# Substitutions in a nanobody directed at a Burkholderiales receiver domain

The target is a response regulator receiver domain protein from Burkholderiales. The site is a patch of hydrophobic side chains from its strands and a neighboring helix, bordered by loops and charged residues.

Target sequence: MDHTTTSDIAKSGATPLRIFLVEDSAAVRNLMIDTLSEIPGVVFAGFAEGEGDALKKIDAEPFDVLILDIELKEGNGMSLLRTLAEAHKPLNSLKIIFSNNVSNAFRNAGAKYGVRFFFDKSSEFTQLRDLLAALGTGLPDH

Starting nanobody (VHH) sequence: DVQLVESGGGLVQPGGSLRLSCAASESIFRSHSLAWYRQGPGEQRELVAVILLSGGTIYADSVKGRFTISRDNAKNMVYLLMSNLRPEDTAVYYCNRGLKPPWGQGTQVTVSS

Structure prediction before any mutation:
């Protein structure tokens, strides 16, 4: 039978779930984009490699989900969340931390800025993927 | 049009329990993962729990271990069993198939002594 196409998504009336990704590792970023873009109804609105890069790009296109690594070579993911909260009205997006070593201190600090889902990169990618699939489409799954 | 109807809210004491219900049309129930959301006073609506078509469940950190999402295929119902309720769980609770409108009227849960 037919594969899901862009035309099928548009005809369902569903707007795709748009993701903005903040991840400084090109290998991790490319793997995430490649893998998560296979989910029906999920598209990437953009990505950034660090805190400053994200601040320049994050208002370029609307998005529904922010996926963010805390540990960035340039800046810090928690600092980014704080800056967004202080400089603008908070983004009306689902905020997800996807990071190595998500400690209780990071969970508590992230929760202050509206982060409700925390996934460990080493063990919880499948949970992240399944969450996005559940949110991403009205289209039938096989 | 998406037709999802929430019920089961009420006033409950801290530490208490409550079960919310989401009635869905058969077509929505069979074809979509469903989720519960909540919106407290002055807050943005936030995702609380998801039940996948596969039966898998995913919970927000704040409710893990206290809330259980489940489904009843015979009745086309999704439930949220809330235990050990806290005042911060006070919110209007919504059931939906994704992050976007339309939203129902929701069901009010108030946790107060």
């Amino acid at each position: 039978m037919d594969h899901t196409t862009t035309s099928d998504i548009a005809k369902s009336g569903a707007t795709p779930l748009r993701i903005f990704l903040v991840e400084d590792s090109a290998a991790v970023r490319n793997l995430m984009i490649d893998t998560l873009s296979e989910i029906p109804g999920v598209v990437f609105a953009g990505f950034a490699e660090g805190e400053g890069d994200a601040l320049k790009k994050i208002d370029a296109e609307p998005f529904d989900v922010l996926i963010l690594d805390i540990e960035l070579k340039e800046g810090n993911g928690m600092s980014l969340l704080r800056t967004l909260a202080e400089a603008h009205k908070p983004l009306n997006s689902l905020k997800i931390i996807f990071s190595n070593n998500v400690s209780n201190a990071f969970r508590n600090a992230g929760a202050k800025y509206g982060v409700r889902f925390f996934f460990d990169k080493s063990s919880e990618f499948t949970q992240l993927r399944d969450l996005l699939a559940a949110l991403g489409t009205g289209l039938p799954d096989h | 049009d998406v037709q999802l109807v929430e019920s089961g809210g009420g006033l409950v004491q801290p530490g208490g329990s409550l079960r919310l219900s989401c009635a869905a049309s058969e077509s929505i129930f069979r074809s979509h993962s469903l989720a519960w959301y909540r919106q407290g006073p002055g807050e943005q609506r936030e995702l609380v729990a998801v039940i996948l078509l596969s039966g898998g469940t995913i919970y927000a950190d704040s409710v893990k271990g206290r809330f259980t999402i489940s489904r009843d295929n015979a009745k086309n119902m999704v439930y949220l069993l809330m235990s050990n309720l806290r005042p911060e769980d006070t919110a209007v609770y919504y059931c939906n198939r994704g992050l976007k409108p339309p939203w129902g009227q929701g069901t009010q849960v108030t946790v107060s002594s």

Every structure and binding outcome here is computed rather than measured. Numbering runs sequentially along each chain and follows no antibody scheme.

In the starting model, the nanobody uses its framework as well as its CDR loops. Its Leu47, Ile58 and Ala60 gather around target Phe117, while its Glu46 and Asp61 form salt bridges with target Arg116 and Arg107, respectively. CDR3 reaches toward target Thr15, Leu17 and Asp64. Each step alters the working design, meaning the best nanobody so far, and every substituted position belongs to the binder.

## Step 1: p.His32Leu + p.Tyr59Gly + p.Gly98Leu

His32 in CDR1 rests on target Gly138 and hydrogen-bonds to its backbone. Tyr59 in CDR2 grazes target Phe117, and Gly98 in CDR3 grazes target Leu135. Judged against the starting design, the combination confers greatly diminished predicted binding.

The model finds no reliable placement for the variant, which is dropped. A lost hydrogen bond, a looser CDR2 or crowding at position 98 could each be responsible.

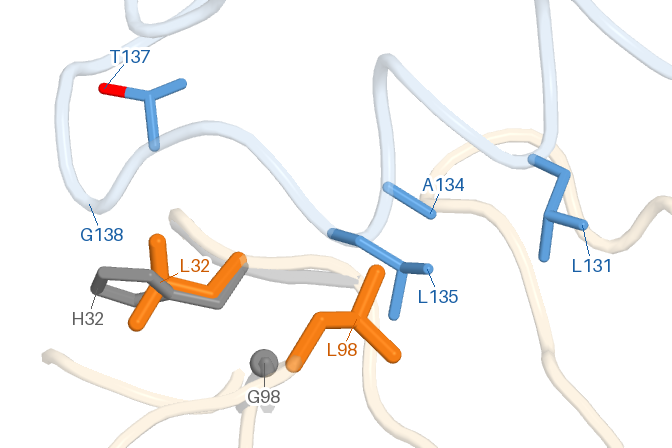
p.His32Leu and p.Gly98Leu are overlaid on the starting pose near target Leu135, Thr137 and Gly138, with old side chains gray, new ones orange and target residues blue. Dashes in these pictures mark polar contacts in a single prediction; the discussion ignores those that don't recur across predictions.

## Step 2: p.Arg97Leu + p.Leu99Trp

In CDR3, Arg97 has no steady partner, while Leu99 lies against target Leu17 and Leu135. The predicted effect on affinity is beneficial, and the variant becomes the working design.

Leu97 now meets target Gly138 and Leu139, and Trp99 spans target Leu17, Asp64 and Leu94. The broad indole probably covers this largely hydrophobic surface more fully than leucine, although the step cannot divide the credit between the substitutions.

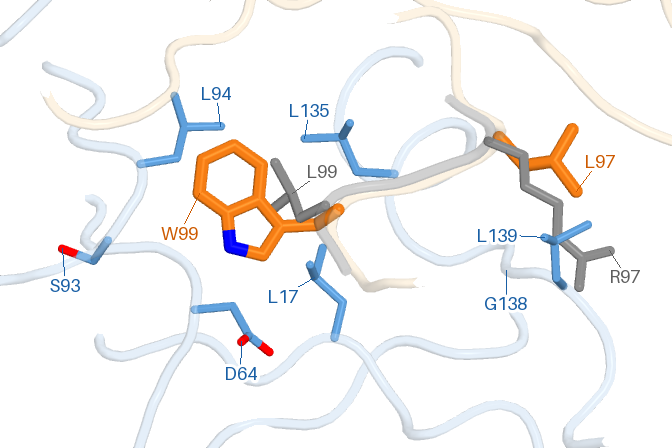
p.Arg97Leu and p.Leu99Trp appear with target Leu17, Asp64, Leu94, Gly138 and Leu139.

## Step 3: p.Leu97Asn + p.Lys100Thr

Leu97 lies on target Gly138 and Leu139. Lys100, also in CDR3, leans on target Thr15 and forms a salt bridge with target Asp64. In the model, the pair appears to compromise binding severely.

No dependable pose emerges, and neither substitution is kept. Threonine is short and uncharged, so loss of the salt bridge is a plausible cause, though the asparagine's share is unknown.

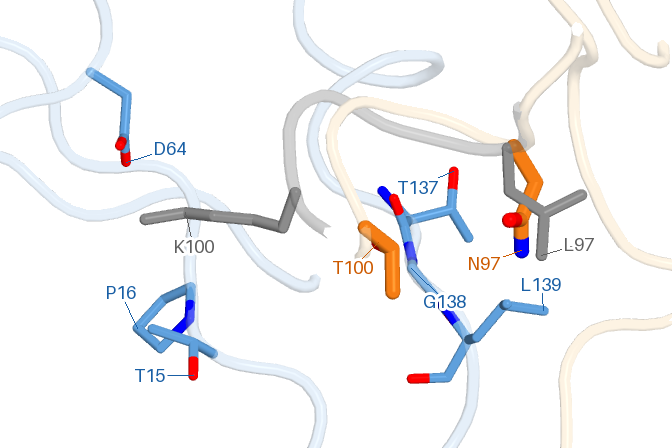
p.Leu97Asn and p.Lys100Thr are overlaid on the earlier pose beside target Thr15, Asp64, Gly138 and Leu139.

## Step 4: p.Lys100Arg

This time only Lys100 changes, at its contact with target Thr15 and Asp64. Judged against the working design, arginine confers sharply diminished predicted binding, so lysine stays.

Arg100 keeps both the packing and the salt bridge, as one would expect of another long, positive side chain. The contacts do not explain the loss.

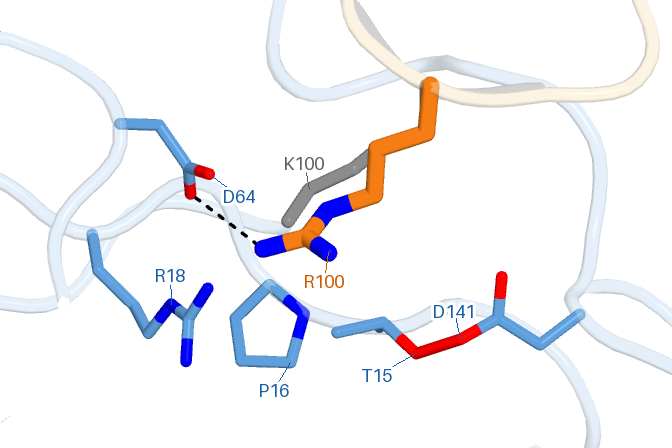
p.Lys100Arg is shown with target Thr15, Pro16, Arg18 and Asp64.

## Step 5: p.Leu97Arg + p.Trp99Leu + p.Lys100His

Leu97 touches target Gly138 and Leu139, Trp99 covers target Leu17, Asp64 and Leu94, and Lys100 pairs with that same aspartate. The expected effect on affinity is strongly detrimental.

The variant cannot be placed with confidence and is discarded. It amounts to the starting nanobody with histidine at position 100, so it gives up the gain of step 2. Histidine, shorter than lysine and mostly neutral, probably also serves the salt bridge poorly.

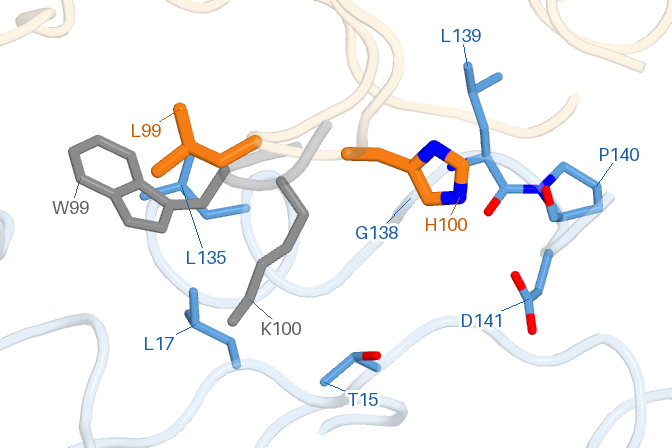
p.Trp99Leu and p.Lys100His are overlaid on the earlier pose near target Thr15, Leu17 and Leu135.

## Step 6: p.Pro102Ile

Pro102, at the end of CDR3, makes no lasting contact with the target. By the prediction, isoleucine appears to compromise binding badly, and proline is retained.

The modeled complex has no trustworthy arrangement, so contacts offer no explanation. Proline restricts the backbone, and here it may hold the loop in a shape that presents Trp99 and Lys100 to the target.

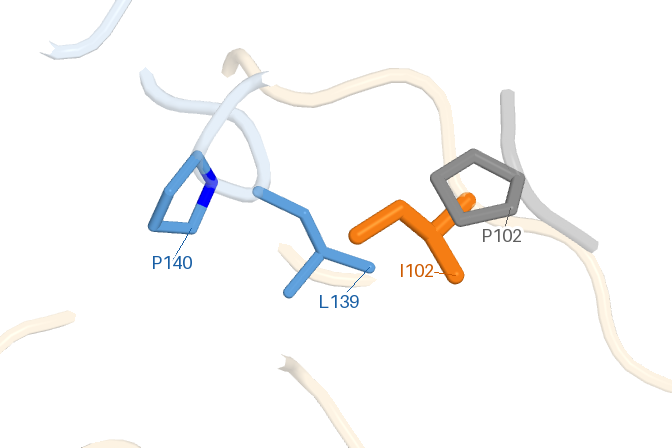
p.Pro102Ile is overlaid on the earlier pose near target Leu139 and Pro140.

## Step 7: p.Ile58Leu

Ile58 in CDR2 nestles among target Phe117, Phe119, Asp130 and Leu131. Relative to the working design, leucine confers much weaker predicted binding.

The pose becomes uncertain, and isoleucine stays. These isomers are similarly hydrophobic but branch at different carbons, which suggests that shape matters here. Beta-branched isoleucine may fit the patch better, or better support the binder's own strand.

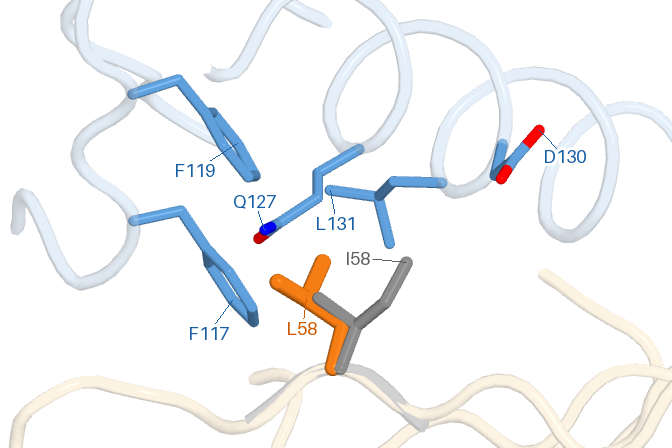
p.Ile58Leu is overlaid on the earlier pose among target Phe117, Phe119, Asp130 and Leu131.

## Step 8: p.Leu52Gly + p.Leu97Arg

Leu52 in CDR2 sits against target Asp130, and Leu97 against target Gly138 and Leu139. The computed effect on affinity is heavily detrimental, so both leucines remain.

Gly52 has no consistent contact, and Arg97 only brushes target Thr137. Packing is lost at both positions, and either loss could account for the result.

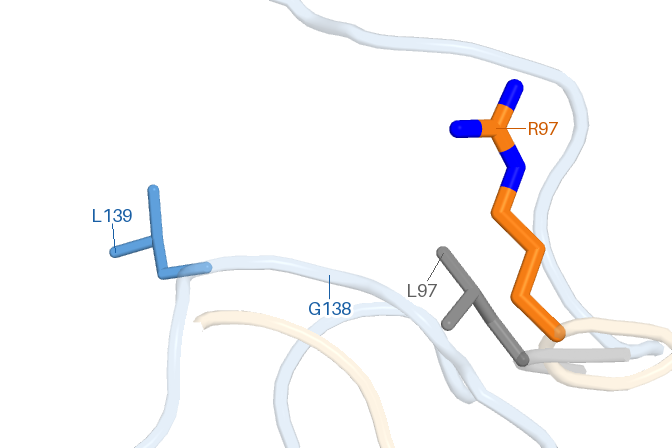
p.Leu97Arg is shown beside target Gly138 and Leu139.

## Step 9: p.Ile28Pro + p.Leu52Met + p.Asn96Gly

Ile28 in CDR1 skims target Leu139, Leu52 contacts target Asp130, and Asn96 in CDR3 has no regular partner on the target. In the model, the set appears to compromise binding, and it is not carried forward.

Met52 still meets target Asp130, Pro28 and Gly96 make no steady contact, and Trp99 even gains a hydrogen bond to target Asp64. The cost may lie in loop conformation, since proline and glycine both alter backbone freedom.

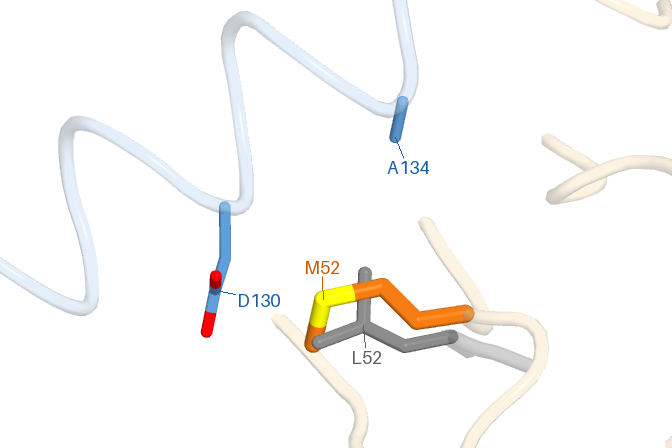
p.Leu52Met appears with target Asp130 and Ala134.

## Step 10: p.Trp99Arg

Trp99 lies across target Leu17, Asp64 and Leu94. Judged against the working design, arginine confers greatly diminished predicted binding, and tryptophan is kept.

No reliable placement is found. Arginine could in principle pair with the aspartate, but its charge is probably ill suited to the flanking leucines. This single substitution suggests that the position needs nonpolar surface.

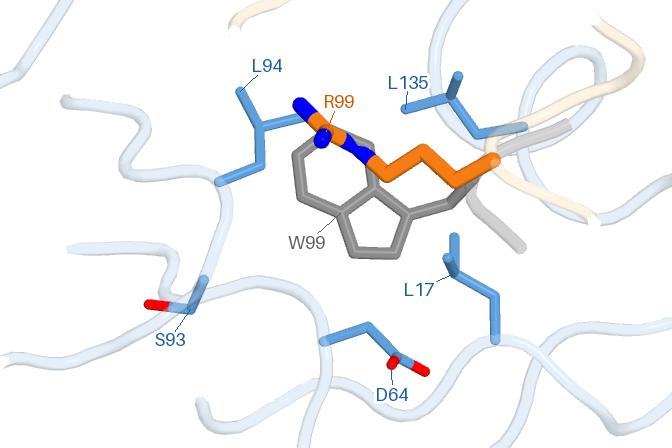
p.Trp99Arg is overlaid on the earlier pose near target Leu17, Asp64, Leu94 and Leu135.

## Step 11: p.His32Tyr + p.Leu53Lys + p.Lys100Arg

In the working design, His32 rests on target Thr137, Leu53 in CDR2 has no steady contact, and Lys100 engages target Thr15 and Asp64. The predicted effect on affinity is beneficial, and all three substitutions enter the working design.

Tyr32 lightly touches target Thr137 and Gly138, while Lys53 finds no partner. Arg100 keeps the lysine's contacts and adds a hydrogen bond to the backbone of target Pro16, and Trp99 gains one to target Asp64. This polar network may help, but arginine alone fares badly in step 4. Its value seems to depend on the accompanying substitutions, and none can be credited singly.

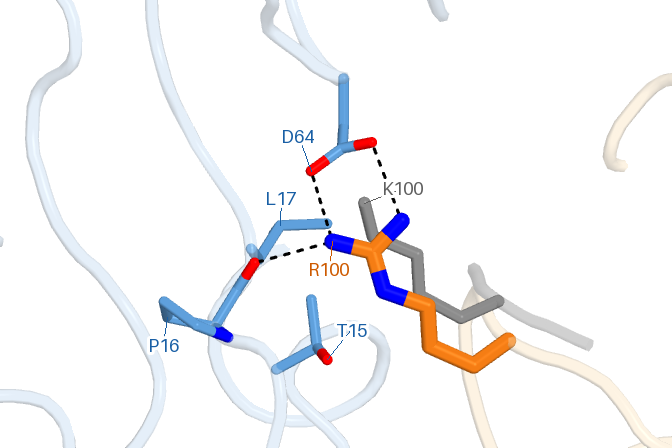
p.Lys100Arg is shown with target Thr15, Pro16, Leu17 and Asp64.

## Step 12: p.Tyr32Gly

Tyr32 makes only glancing contact with target Thr137 and Gly138. By the prediction, glycine appears to compromise binding, so tyrosine stays.

Gly32 loses those contacts, although binder Ile28 settles against target Leu139. The ring may contribute more than its light touch suggests, or glycine may leave CDR1 too flexible.

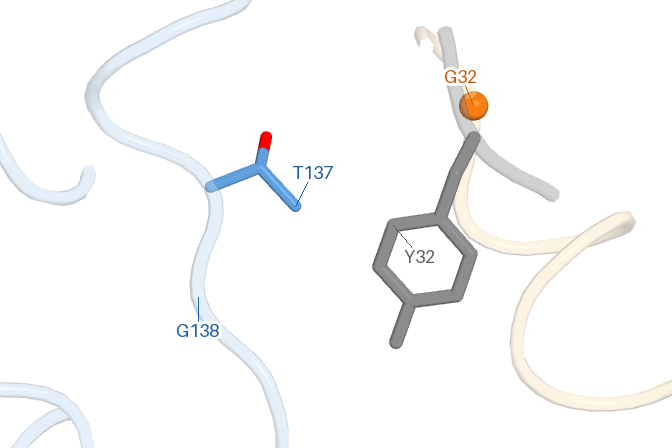
p.Tyr32Gly appears beside target Thr137 and Gly138.

## Step 13: p.Lys53Arg

Lys53 has no persistent contact with the target. Compared with the working design, arginine confers far weaker predicted binding and is not adopted.

Arg53 has no steady partner either, but the nanobody shifts on the target. The charge is unchanged, and local contacts explain neither the movement nor the loss.

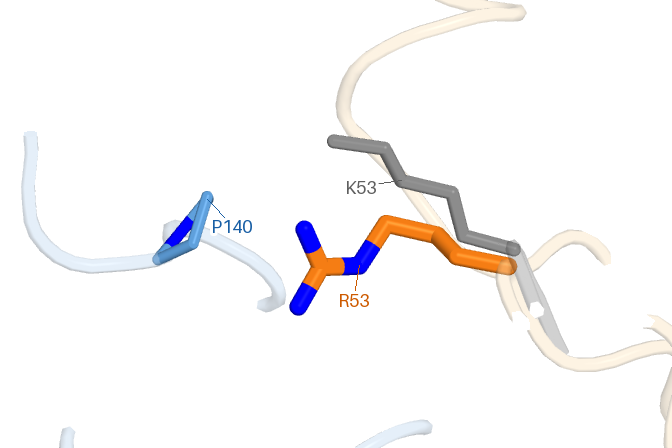
p.Lys53Arg is shown with target Pro140.

## Step 14: p.Gly98Gln + p.Arg100Gln

Gly98 grazes target Ala134 and Leu135, while Arg100 engages target Thr15, Pro16 and Asp64. The expected effect on affinity is strongly detrimental, and the working design stands.

The model cannot settle on a pose. Glutamine at position 100 can make hydrogen bonds but no salt bridge, and a side chain at position 98 may crowd the target helix. Either could be the cause.

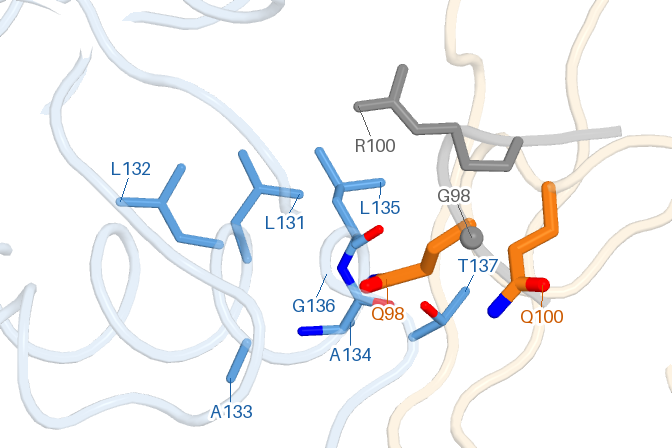
p.Gly98Gln and p.Arg100Gln are overlaid on the earlier pose near target Ala134, Leu135 and Thr137.

## Step 15: p.Lys53Phe + p.Gly98Lys

Lys53 lacks a regular partner, and Gly98 just reaches target Ala134 and Leu135. In the model, the pair appears to compromise binding severely and is set aside.

Again there is no credible placement. As in steps 1 and 14, a large residue replaces Gly98, hinting that the loop needs glycine's small size or backbone angles. The phenylalanine may also contribute.

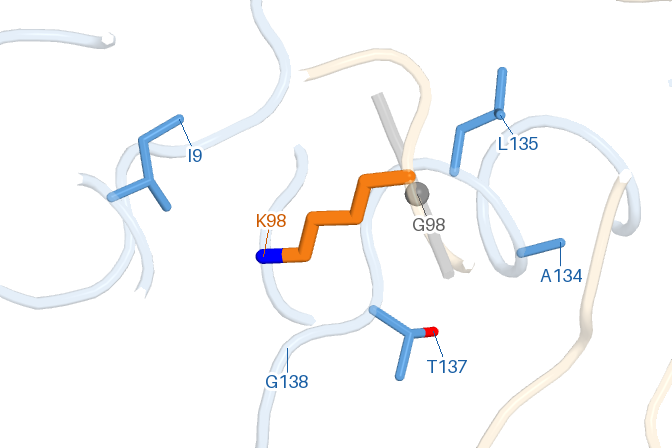
p.Gly98Lys is shown with target Ala134, Leu135, Thr137 and Gly138.

## Step 16: p.Tyr32Met + p.Leu97His + p.Gly98Ala

Tyr32 skims target Thr137 and Gly138, Leu97 by now only brushes target Ala134, and Gly98 grazes target Ala134 and Leu135. Judged against the working design, the set confers much diminished predicted binding and is dropped.

Met32 lies against target Gly138 and Leu139, while His97 and Ala98 make light contacts around target Thr137. Trp99, however, loses its hydrogen bond to target Asp64 and its backbone hydrogen bond with target Leu135. Even alanine at position 98 may displace its neighbor, though this step does not isolate it.

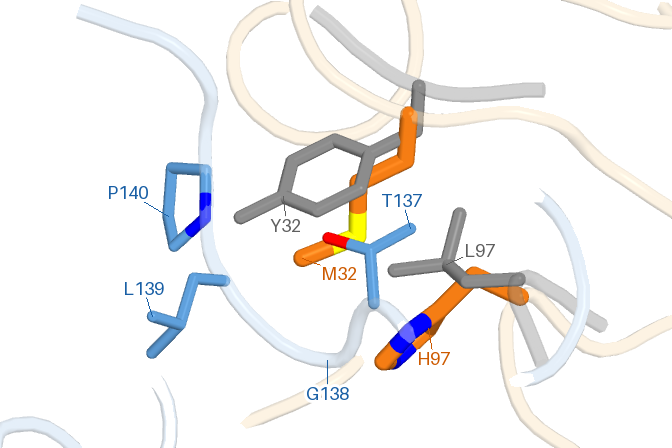
p.Tyr32Met and p.Leu97His appear with target Thr137, Gly138, Leu139 and Pro140.

## Step 17: p.Ser31Asp + p.Ser33Asn

In CDR1, Ser31 has no steady contact and Ser33 rests on target Ala134. Essentially no effect on affinity is expected, and the serines are retained.

Asp31 remains unpartnered and Asn33 keeps the contact with target Ala134. This edge of the interface seems to tolerate modest polar changes.

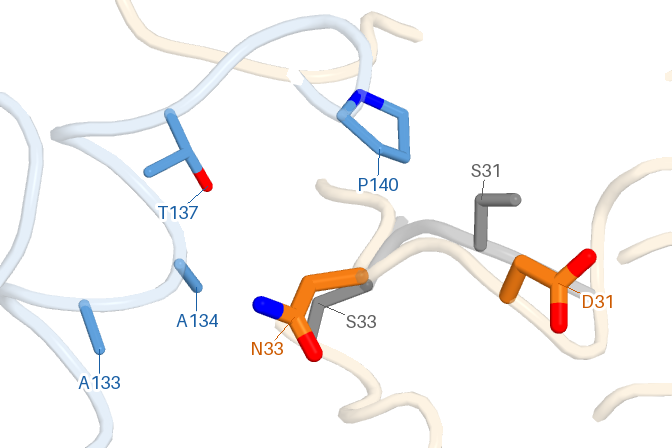
p.Ser31Asp and p.Ser33Asn are shown near target Ala133, Ala134 and Thr137.

## Step 18: p.Leu97Asn

Leu97 has only a marginal contact with target Ala134. By the prediction, asparagine appears to boost binding, and it joins the working design.

Asn97 itself merely brushes target Thr137 and Gly138. Arg100 gains a hydrogen bond to the backbone of target Thr15, while also coming near the like charge of target Arg18. The benefit may therefore be indirect, through the seating of CDR3. The same substitution features in step 3, which casts suspicion on Thr100 there, although the backgrounds differ.

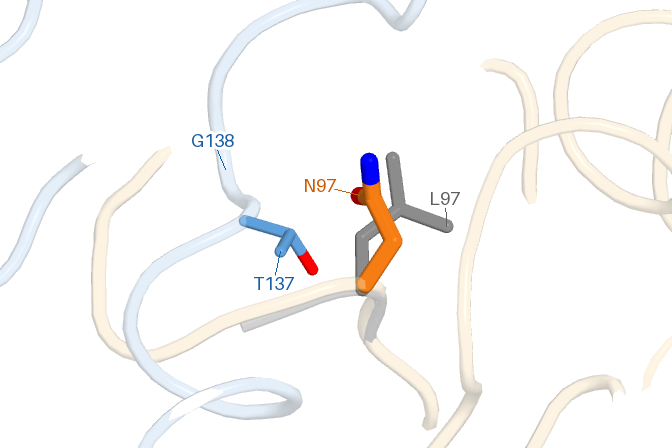
p.Leu97Asn appears beside target Thr137 and Gly138.

## The resulting design: p.His32Tyr + p.Leu53Lys + p.Arg97Asn + p.Leu99Trp + p.Lys100Arg

The design from step 18 is the best overall. It is predicted to bind far better than the starting nanobody, and its interface is modeled with confidence.

Final sequence: DVQLVESGGGLVQPGGSLRLSCAASESIFRSYSLAWYRQGPGEQRELVAVILKSGGTIYADSVKGRFTISRDNAKNMVYLLMSNLRPEDTAVYYCNNGWRPPWGQGTQVTVSS

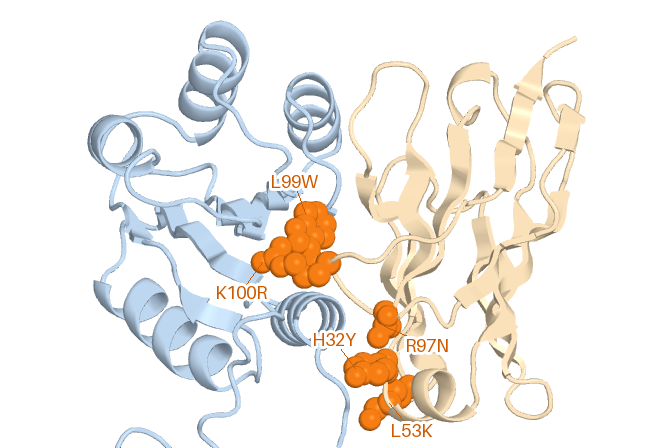
The whole final complex shows the target in pale blue and the binder in pale orange, with side chains that differ from the start as orange spheres.

## What this target wants from a binder

The predictions favor a closely fitted hydrophobic center. Binder Leu47, Ile58 and Ala60 surround target Phe117, and at position 58 even leucine is a poor replacement. Position 99 is best served by tryptophan, which covers target Leu17, Leu94 and Leu135 while hydrogen-bonding to target Asp64 and the Leu135 backbone.

Around that center, the models favor complementary charges. Position 100 calls for a long, positive side chain to reach target Asp64, with the choice of lysine or arginine depending on the rest of the binder. Framework Glu46 and Asp61 pair with target Arg116 and Arg107, though no step tests them. At the rim, the final design keeps Leu52 against target Asp130, tyrosine is preferred to glycine at position 32, and asparagine is preferred to leucine at position 97 in the final background.

The predictions argue against arginine in place of Trp99 and, less directly, against neutralizing position 100 or enlarging Gly98, changes tried only in combination. They also favor keeping Pro102 over isoleucine and Lys53 over arginine, so neither a lack of contact nor a conservative substitution makes a change safe against this target.